Biochemist: The target is a thiamine-binding protein domain-containing protein from Desulfovibrionales: MNVLAELSIFPMDKGDSLAPYVARAVTIIQQSGLAYTFGPMSTVIEGRWDQVMDVVGRCQADLAADCDRILVYLRLDCRRGREDAIGSKVRSVEAELAGT

The starting antibody Fv is: VH: QVQLQQSGPRLVRPSQTLSLTCAISGDSITSDWASWSWIRQSPSRGLEWLGRTLYRSRWKNEYAVSVKSRITVNPDTSRNQFTLQLNSVTPEDTALYYCARFGIGRDDRGFDYWGQGTLVTVSS VL: QSALTQPASVSGSPGQSITISCTGTSSDIGLSNQVTWYQQHPDKAPKVLLYYVNKRASGVSSRFSGSKSGNTASLTISGLQAEDQADYHCSSLKSGGKYVFGGGTKLTVL

The predicted pose of the binder on its target:
């Protein structure tokens, strides 16, 4: 079963300068080898349930080393027999906008 | 227990392709929790990571910038092995070459299993 | 040139403590808690000592400890022993799923 995850993760105890902490999480996602897209509000990750949840857990554990409070938003779309959900969702909307 | 066994020639002439093979036992090259790298060591540069391959729904490769125009790392699932190809070698590519496993996920331990090493000399 | 800077050599007497530094940039050491230290004896492959900055690999003595501050990671060996004489390498995770190593440090036990 393919999982498309939308993740937002950041510390609550570091004030307004969050970019360094988000960059730490994205680097972990990159190292995992899972397909992903970094966006302005969240990072989308694609893989099997156990792979996605492991990466999310590693992001949380990495920040927990030096952050006292961490907020994790996670939304999951689980679909049997689907691959390339990141690319296909964008293309589907683009096709409707173009009238096809 | 995981073991990595290297093979390949020890002498390569300049401008030729260096080719090495790493056979894996005790783990699968498609492991969800590992990636498979080539690392070389020379007195002048120390340890140098060259690139990796891993399987996550499809094969993915990452290469060091210094060699990415010349390197290919190829997995072979049927033989449970992976190869290094480094094109257009020069004497600066003379080094001790290692293959290594990197543990990814719940029990990450860095490059935790290494092959025996292959000293490759590039000279005329 | 190595991506991470280590001293070429350090020395100490049995029983002393020594520290080996590993300095990078914000894009490698500063960015990542995946800092790993390897011990390499002559004619052998490196073996993991510490991973995730300060976690000891199985069977590694509590005499080995690690830390990170800003762009510098440090390996500390307390109660120095003759068998600690080896090369020590640091590594870090860099963006794009790439790994970088330091140039290595030769530890001599006097």
């Amino acid at each position: 079963m393919n999982v498309l995850a939308e993740l937002s993760i950041f510390p609550m105890d570091k004030g307004d300068s969050l970019a360094p902490y988000v960059a730490r999480a994205v680097t972990i996602i990159q190292q995992s080898g899972l397909a992903y897209t970094f966006g302005p509000m969240s990072t989308v990750i694609e893989g099997r349930w156990d792979q996605v949840m492991d990466v999310v857990g590693r992001c949380q554990a990495d920040l927990a080393a030096d952050c006292d409070r961490i907020l994790v938003y996670l939304r999951l779309d689980c679909r049997r027999g689907r691959e390339d959900a990141i690319g296909s969702k964008v293309r589907s909307v683009e096709a409707e906008l173009a009238g096809t | 227990q995981v073991q990595l066994q290297q093979s390949g020639p020890r002498l390569v002439r300049p401008s030729q392709t260096l080719s090495l093979t790493c056979a894996i036992s005790g783990d699968s090259i498609t492991s969800d929790w590992a990636s498979w790298s080539w690392i070389r060591q020379s007195p002048s540069r120390g340890l140098e990571w060259l690139g990796r391959t891993l399987y996550r729904s499809r094969w993915k490769n990452e290469y060091a910038v210094s060699v990415k125009s010349r390197i290919t790392v190829n997995p072979d699932t049927s033989r449970n092995q992976f190869t290094l190809q480094l094109n257009s070698v020069t004497p600066e590519d003379t080094a001790l070459y290692y293959c290594a496993r990197f543990g990814i996920g719940r029990d990450d331990r860095g490059f935790d299993y290494w092959g025996q090493g292959t000293l490759v000399t590039v000279s005329s | 040139q190595s991506a991470l800077t280590q001293p070429a050599s350090v020395s100490g007497s049995p029983g002393q403590s020594i520290t080996i530094s590993c300095t990078g940039t914000s894009s490698d050491i500063g960015l990542s808690n995946q800092v790993t230290w390897y011990q390499q004896h002559p004619d052998k492959a490196p073996k993991v000592l510490l991973y995730y900055v300060n976690k000891r690999a199985s069977g590694v003595s509590s005499r080995f400890s690690g830390s990170k501050s800003g762009n510098t990671a440090s390996l500390t060996i307390s109660g120095l022993q003759a068998e600690d004489q080896a090369d020590y390498h640091c590594s870090s995770l860099k963006s794009g799923g790439k790994y970088v190593f330091g140039g290595g440090t030769k530890l001599t036990v006097l």

Where do they meet?

Structural biologist: Mostly on the target's helices, at P20 to S32 and D50 to A65, plus loop residues G33 to A35 and R48. Numbering runs sequentially along each chain. All structures and binding effects here come from prediction, not laboratory measurement.

Biochemist: The first round pairs light-chain N33V and Q34F in CDR-L1. N33 hydrogen-bonds to target D62, while Q34 grazes target Q31 and R58. Does binding get worse or better?

Structural biologist: Much worse, most likely. No reliable pose emerges. Valine cannot make asparagine's side-chain hydrogen bonds, but either mutation could be responsible.

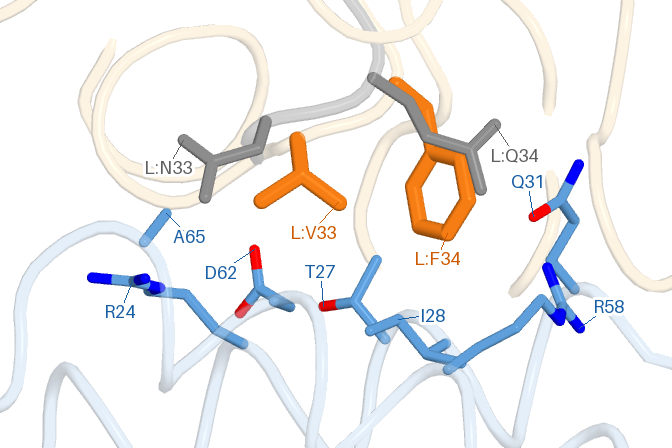
Light-chain N33V and Q34F near target Q31, R58 and D62, with old side chains gray, new ones orange and target residues blue. Dashes in these pictures mark polar contacts in a single prediction; a bond that most other predictions lack is treated as absent in the text.

Biochemist: Light-chain S32 has no stable target contact. Does the antibody bind better with S32F?

Structural biologist: Yes, better, by prediction, and this becomes the current lead. The ring rests against target R24 and T27, probably burying their nonpolar portions. Light-chain L31 shifts from target A23 and T27 toward P20.

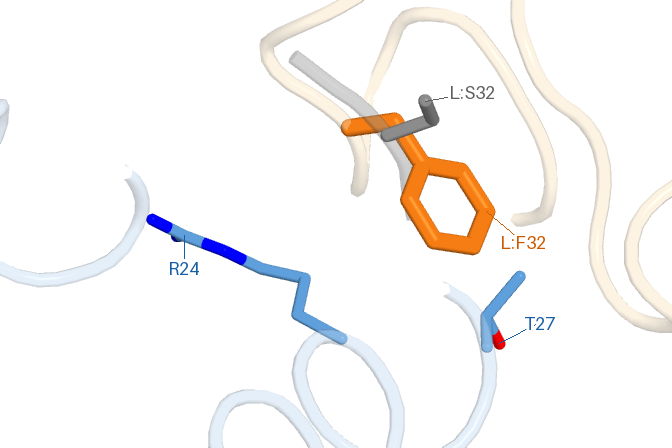
Light-chain S32F with target R24 and T27.

Biochemist: Light-chain Y99, in CDR-L3, touches and hydrogen-bonds to target Q31. Does Y99H weaken or strengthen the association?

Structural biologist: It is predicted to weaken it greatly. Histidine loses that contact, perhaps through shorter reach, and heavy-chain R52 loses its bond to the Q31 backbone.

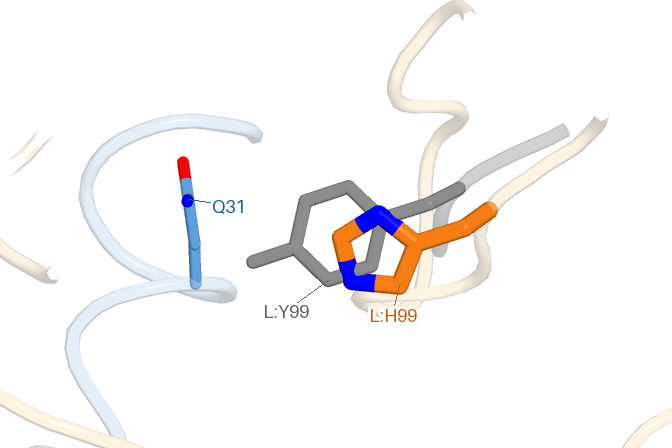
Light-chain Y99H with target Q31.

Biochemist: Heavy-chain L54, in CDR-H2, brushes target S32 and G33. Is binding worse or better with L54F?

Structural biologist: Far worse, the prediction says. Phenylalanine lies against target G33, but heavy-chain R56 leaves target L34. The larger ring may disturb the fit along this loop.

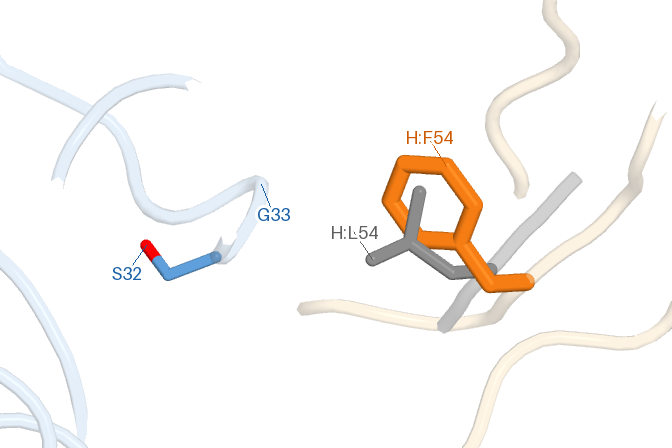
Heavy-chain L54F with target S32 and G33.

Biochemist: Heavy-chain D32, in CDR-H1, forms a salt bridge with target R48 and a hydrogen bond with Q51. Does D32W bind better?

Structural biologist: No, it is expected to bind much worse, with no dependable pose. Trading a complementary charge for a bulky ring probably explains that.

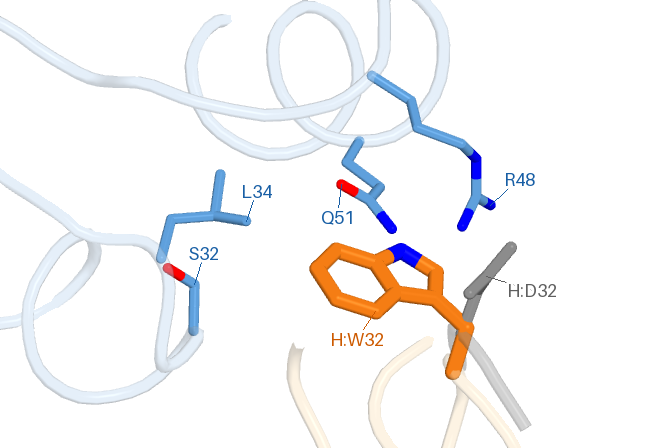
Heavy-chain D32W near target R48 and Q51.

Biochemist: Light-chain L31 sits against target P20 and R24. Does L31Y weaken or strengthen the association?

Structural biologist: It weakens it in the model. Tyrosine keeps both contacts, adds target A23 and bonds to R24 through its backbone, so the contacts don't explain the decline.

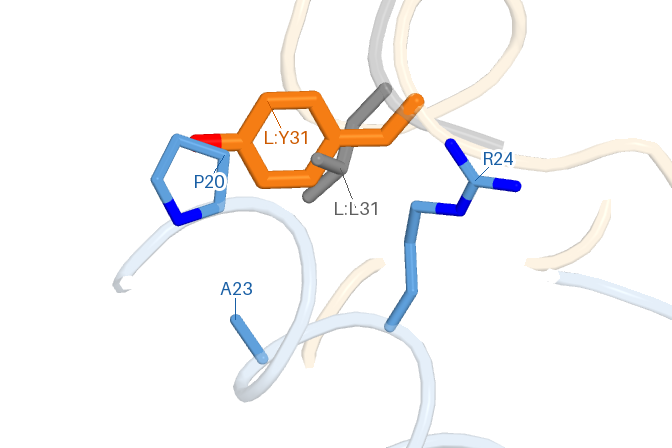
Light-chain L31Y with target P20, A23 and R24.

Biochemist: And light-chain L31F, replacing that same leucine beside target P20 and R24: worse or better?

Structural biologist: Worse, most likely. It makes the same contacts as tyrosine. Both rings fall short, which suggests a problem with aromatic shape or size rather than the hydroxyl.

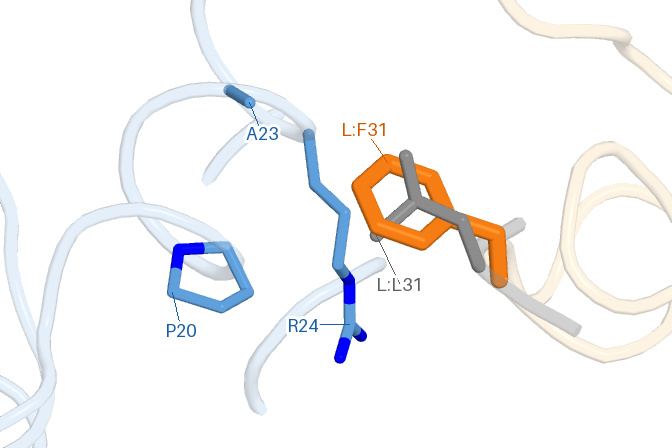
Light-chain L31F with target P20, A23 and R24.

Biochemist: Heavy-chain R52, in CDR-H2, hydrogen-bonds to the backbone of target Q31. Does R52K improve binding?

Structural biologist: No, predicted binding is about the same, so arginine stays. Lysine only skims Q31, while the light-chain G96 backbone gains a bond to target Q30, possibly compensating.

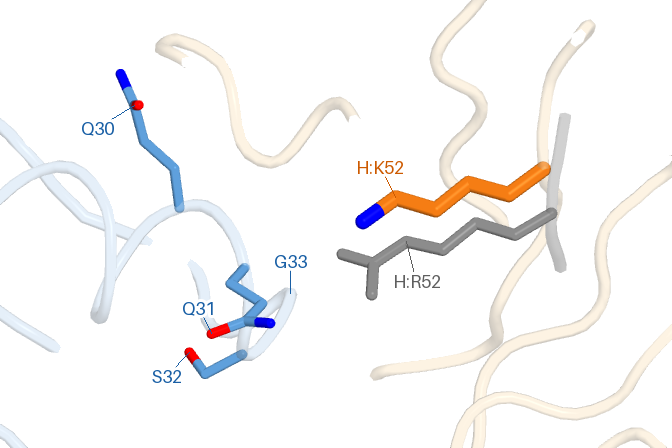
Heavy-chain R52K with target Q30 to G33.

Biochemist: This round combines heavy-chain L54F, at the edge of target S32 and G33, with light-chain K98G, at a CDR-L3 position without lasting contact. Weaker or stronger?

Structural biologist: Much weaker, as computed. Phenylalanine again meets target G33 while heavy-chain R56 loses target L34. That echoes L54F alone, making it the likely cause.

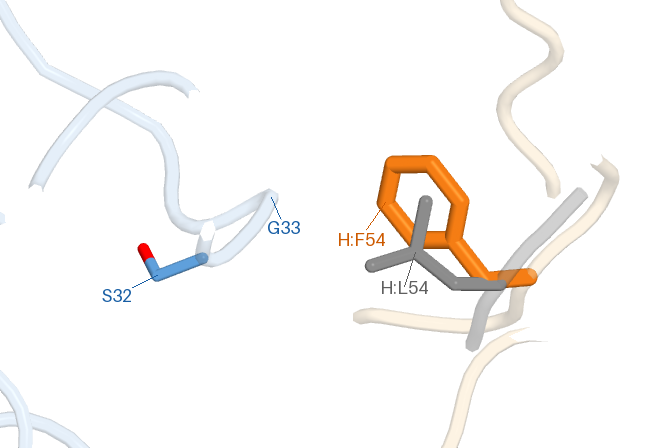
Heavy-chain L54F with target S32 and G33.

Biochemist: Heavy-chain G105, in CDR-H3, lightly touches target D54 and R58. Is binding worse or better with G105Y?

Structural biologist: Far worse, most likely. Tyrosine finds no consistent partner on the target. The loop may need glycine's small size or backbone freedom.

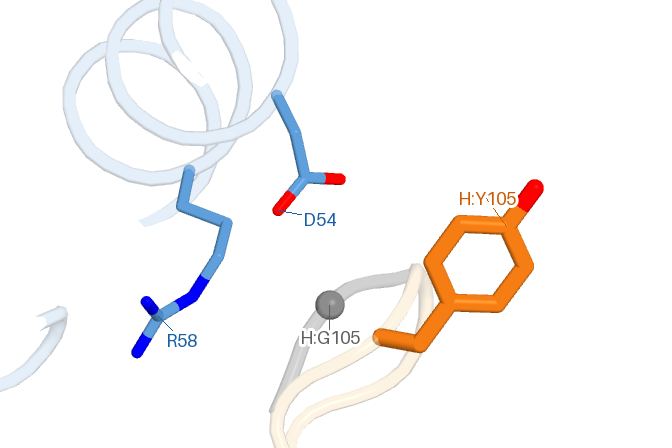
Heavy-chain G105Y with target D54 and R58.

Biochemist: Heavy-chain R106 grazes target D54, and light-chain Y99 bonds to target Q31. Do R106F and Y99H together improve binding?

Structural biologist: No, the prediction is much worse, with no trustworthy pose. Y99H alone is similarly damaging in this lead, so we learn little about R106F.

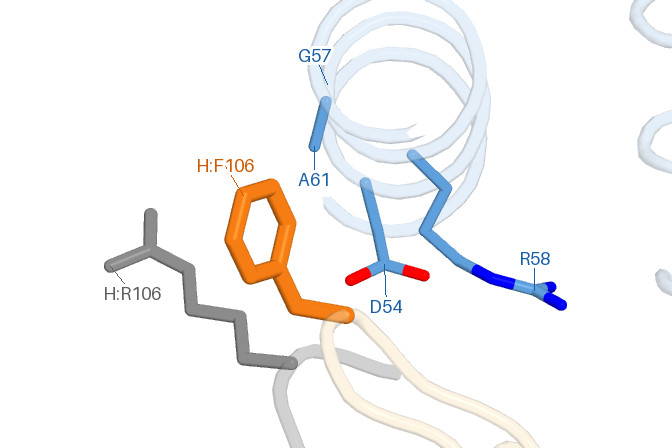
Heavy-chain R106F with target D54, G57, R58 and A61.

Biochemist: Back to heavy-chain G105, beside target D54 and R58. Does G105D weaken or strengthen the association?

Structural biologist: It weakens the modelled association. Aspartate makes no stable target contact. Heavy-chain D108 loses its salt bridge to target R58, while heavy-chain R109 gains one to D54. As with tyrosine, losing glycine may reshape the loop.

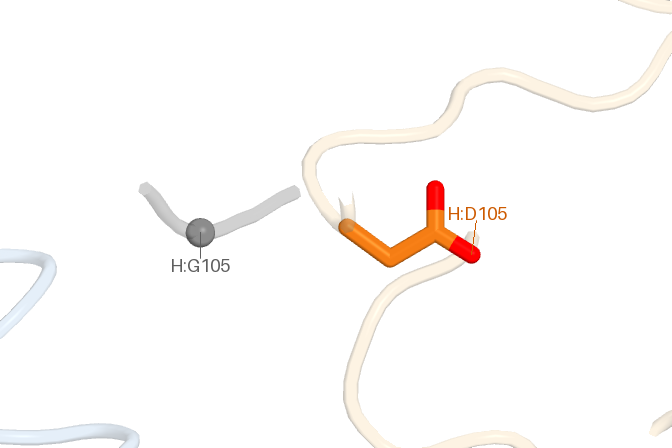
Heavy-chain G105D, with the old binder laid onto the new pose and no target residue near enough to draw.

Biochemist: Heavy-chain W33, in CDR-H1, lies against target D50 and D54. Is W33Q worse or better?

Structural biologist: Much worse, most likely, and the antibody cannot be placed confidently. Glutamine presumably cannot replace the broad ring covering that helix.

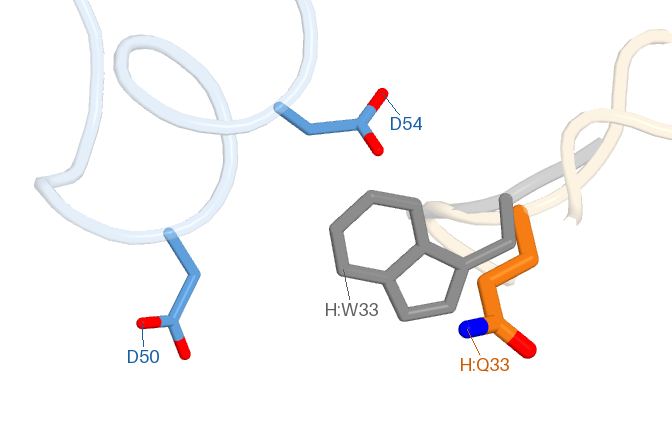
Heavy-chain W33Q laid onto the earlier design's pose, with target D50 and D54.

Biochemist: In CDR-H3, heavy-chain F102 just reaches target Q31, and R106 just reaches target D54. Is binding better with F102R plus R106F?

Structural biologist: Yes, better, by prediction, and both join the current lead. R102 has no settled target contact. F106 covers target G57, R58 and A61, and its backbone bonds to D54. Heavy-chain I104 gains contact with target S32, and light-chain Y52 bonds to R58, although some polar links disappear, including heavy-chain R52's to Q31. Small G57 and A61 plausibly leave room for a ring, but neither mutation is tested alone.

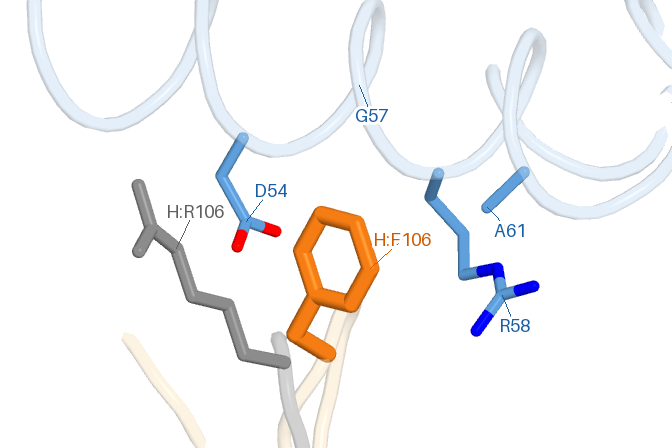
Heavy-chain R106F with target D54, G57, R58 and A61.

Biochemist: Heavy-chain G105 still skims target D54 and R58, and the light-chain G96 backbone bonds to target Q30. Does G105Y with G96H weaken or strengthen the association?

Structural biologist: It weakens it sharply in the prediction, leaving no reliable pose. G105Y could suffice, given its earlier result, so the effect of G96H is unclear.

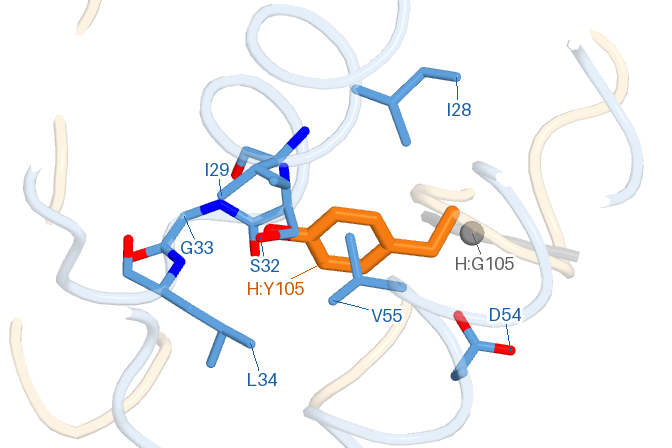
Heavy-chain G105Y laid onto the earlier design's pose, near target I28, S32, L34 and D54.

Biochemist: In CDR-L3, light-chain S95 has no regular target partner, while Y99 touches and bonds to target Q31. Is binding worse or better with S95R plus Y99H?

Structural biologist: Better, most likely, and both are kept. R95 makes no stable target contact, and H99 only brushes Q31. However, heavy-chain R52 regains its bond to Q31's backbone and presses against that residue, while heavy-chain D32 bonds to target Q51 again. S95R or the altered CDR-H3 may make histidine acceptable here, but we cannot separate those explanations.

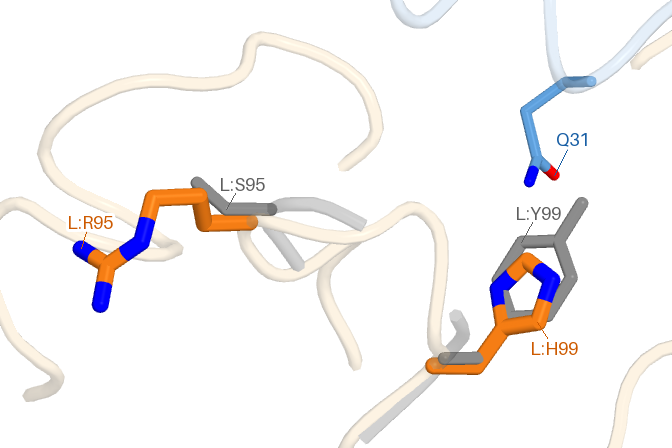
Light-chain S95R and Y99H with target Q31.

Biochemist: Which design is best overall?

Structural biologist: That one, carrying heavy-chain F102R and R106F and light-chain S32F, S95R and Y99H: VH: QVQLQQSGPRLVRPSQTLSLTCAISGDSITSDWASWSWIRQSPSRGLEWLGRTLYRSRWKNEYAVSVKSRITVNPDTSRNQFTLQLNSVTPEDTALYYCARRGIGFDDRGFDYWGQGTLVTVSS VL: QSALTQPASVSGSPGQSITISCTGTSSDIGLFNQVTWYQQHPDKAPKVLLYYVNKRASGVSSRFSGSKSGNTASLTISGLQAEDQADYHCSSLKRGGKHVFGGGTKLTVL

It is predicted to bind far better than the start, with a confidently modelled interface.

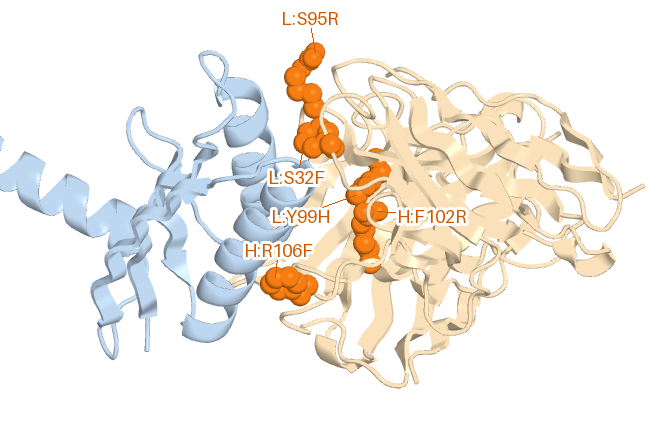
The final complex, with the target pale blue, the binder pale orange and side chains differing from the start as orange spheres.

Biochemist: What does this target want from a binder?

Structural biologist: The predictions favor aromatic rings at particular spots on the helices: light-chain F32 on target R24 and T27, heavy-chain W33 on target D50, Q51 and D54, and probably heavy-chain F106, introduced with R102, on target G57, R58 and A61.

They also favor polar partners: acidic heavy-chain D32 for target R48, probably light-chain N33 for target D62, and heavy-chain R52, R56 and K60 donating hydrogen bonds to the target backbone from Q31 to G33. Lysine appears tolerable at heavy-chain 52.

They disfavor aromatic replacements for light-chain L31 or heavy-chain L54, and tyrosine or aspartate for heavy-chain G105. Light-chain Y99H is favored only alongside S95R and the altered CDR-H3, so avoid transferring it alone.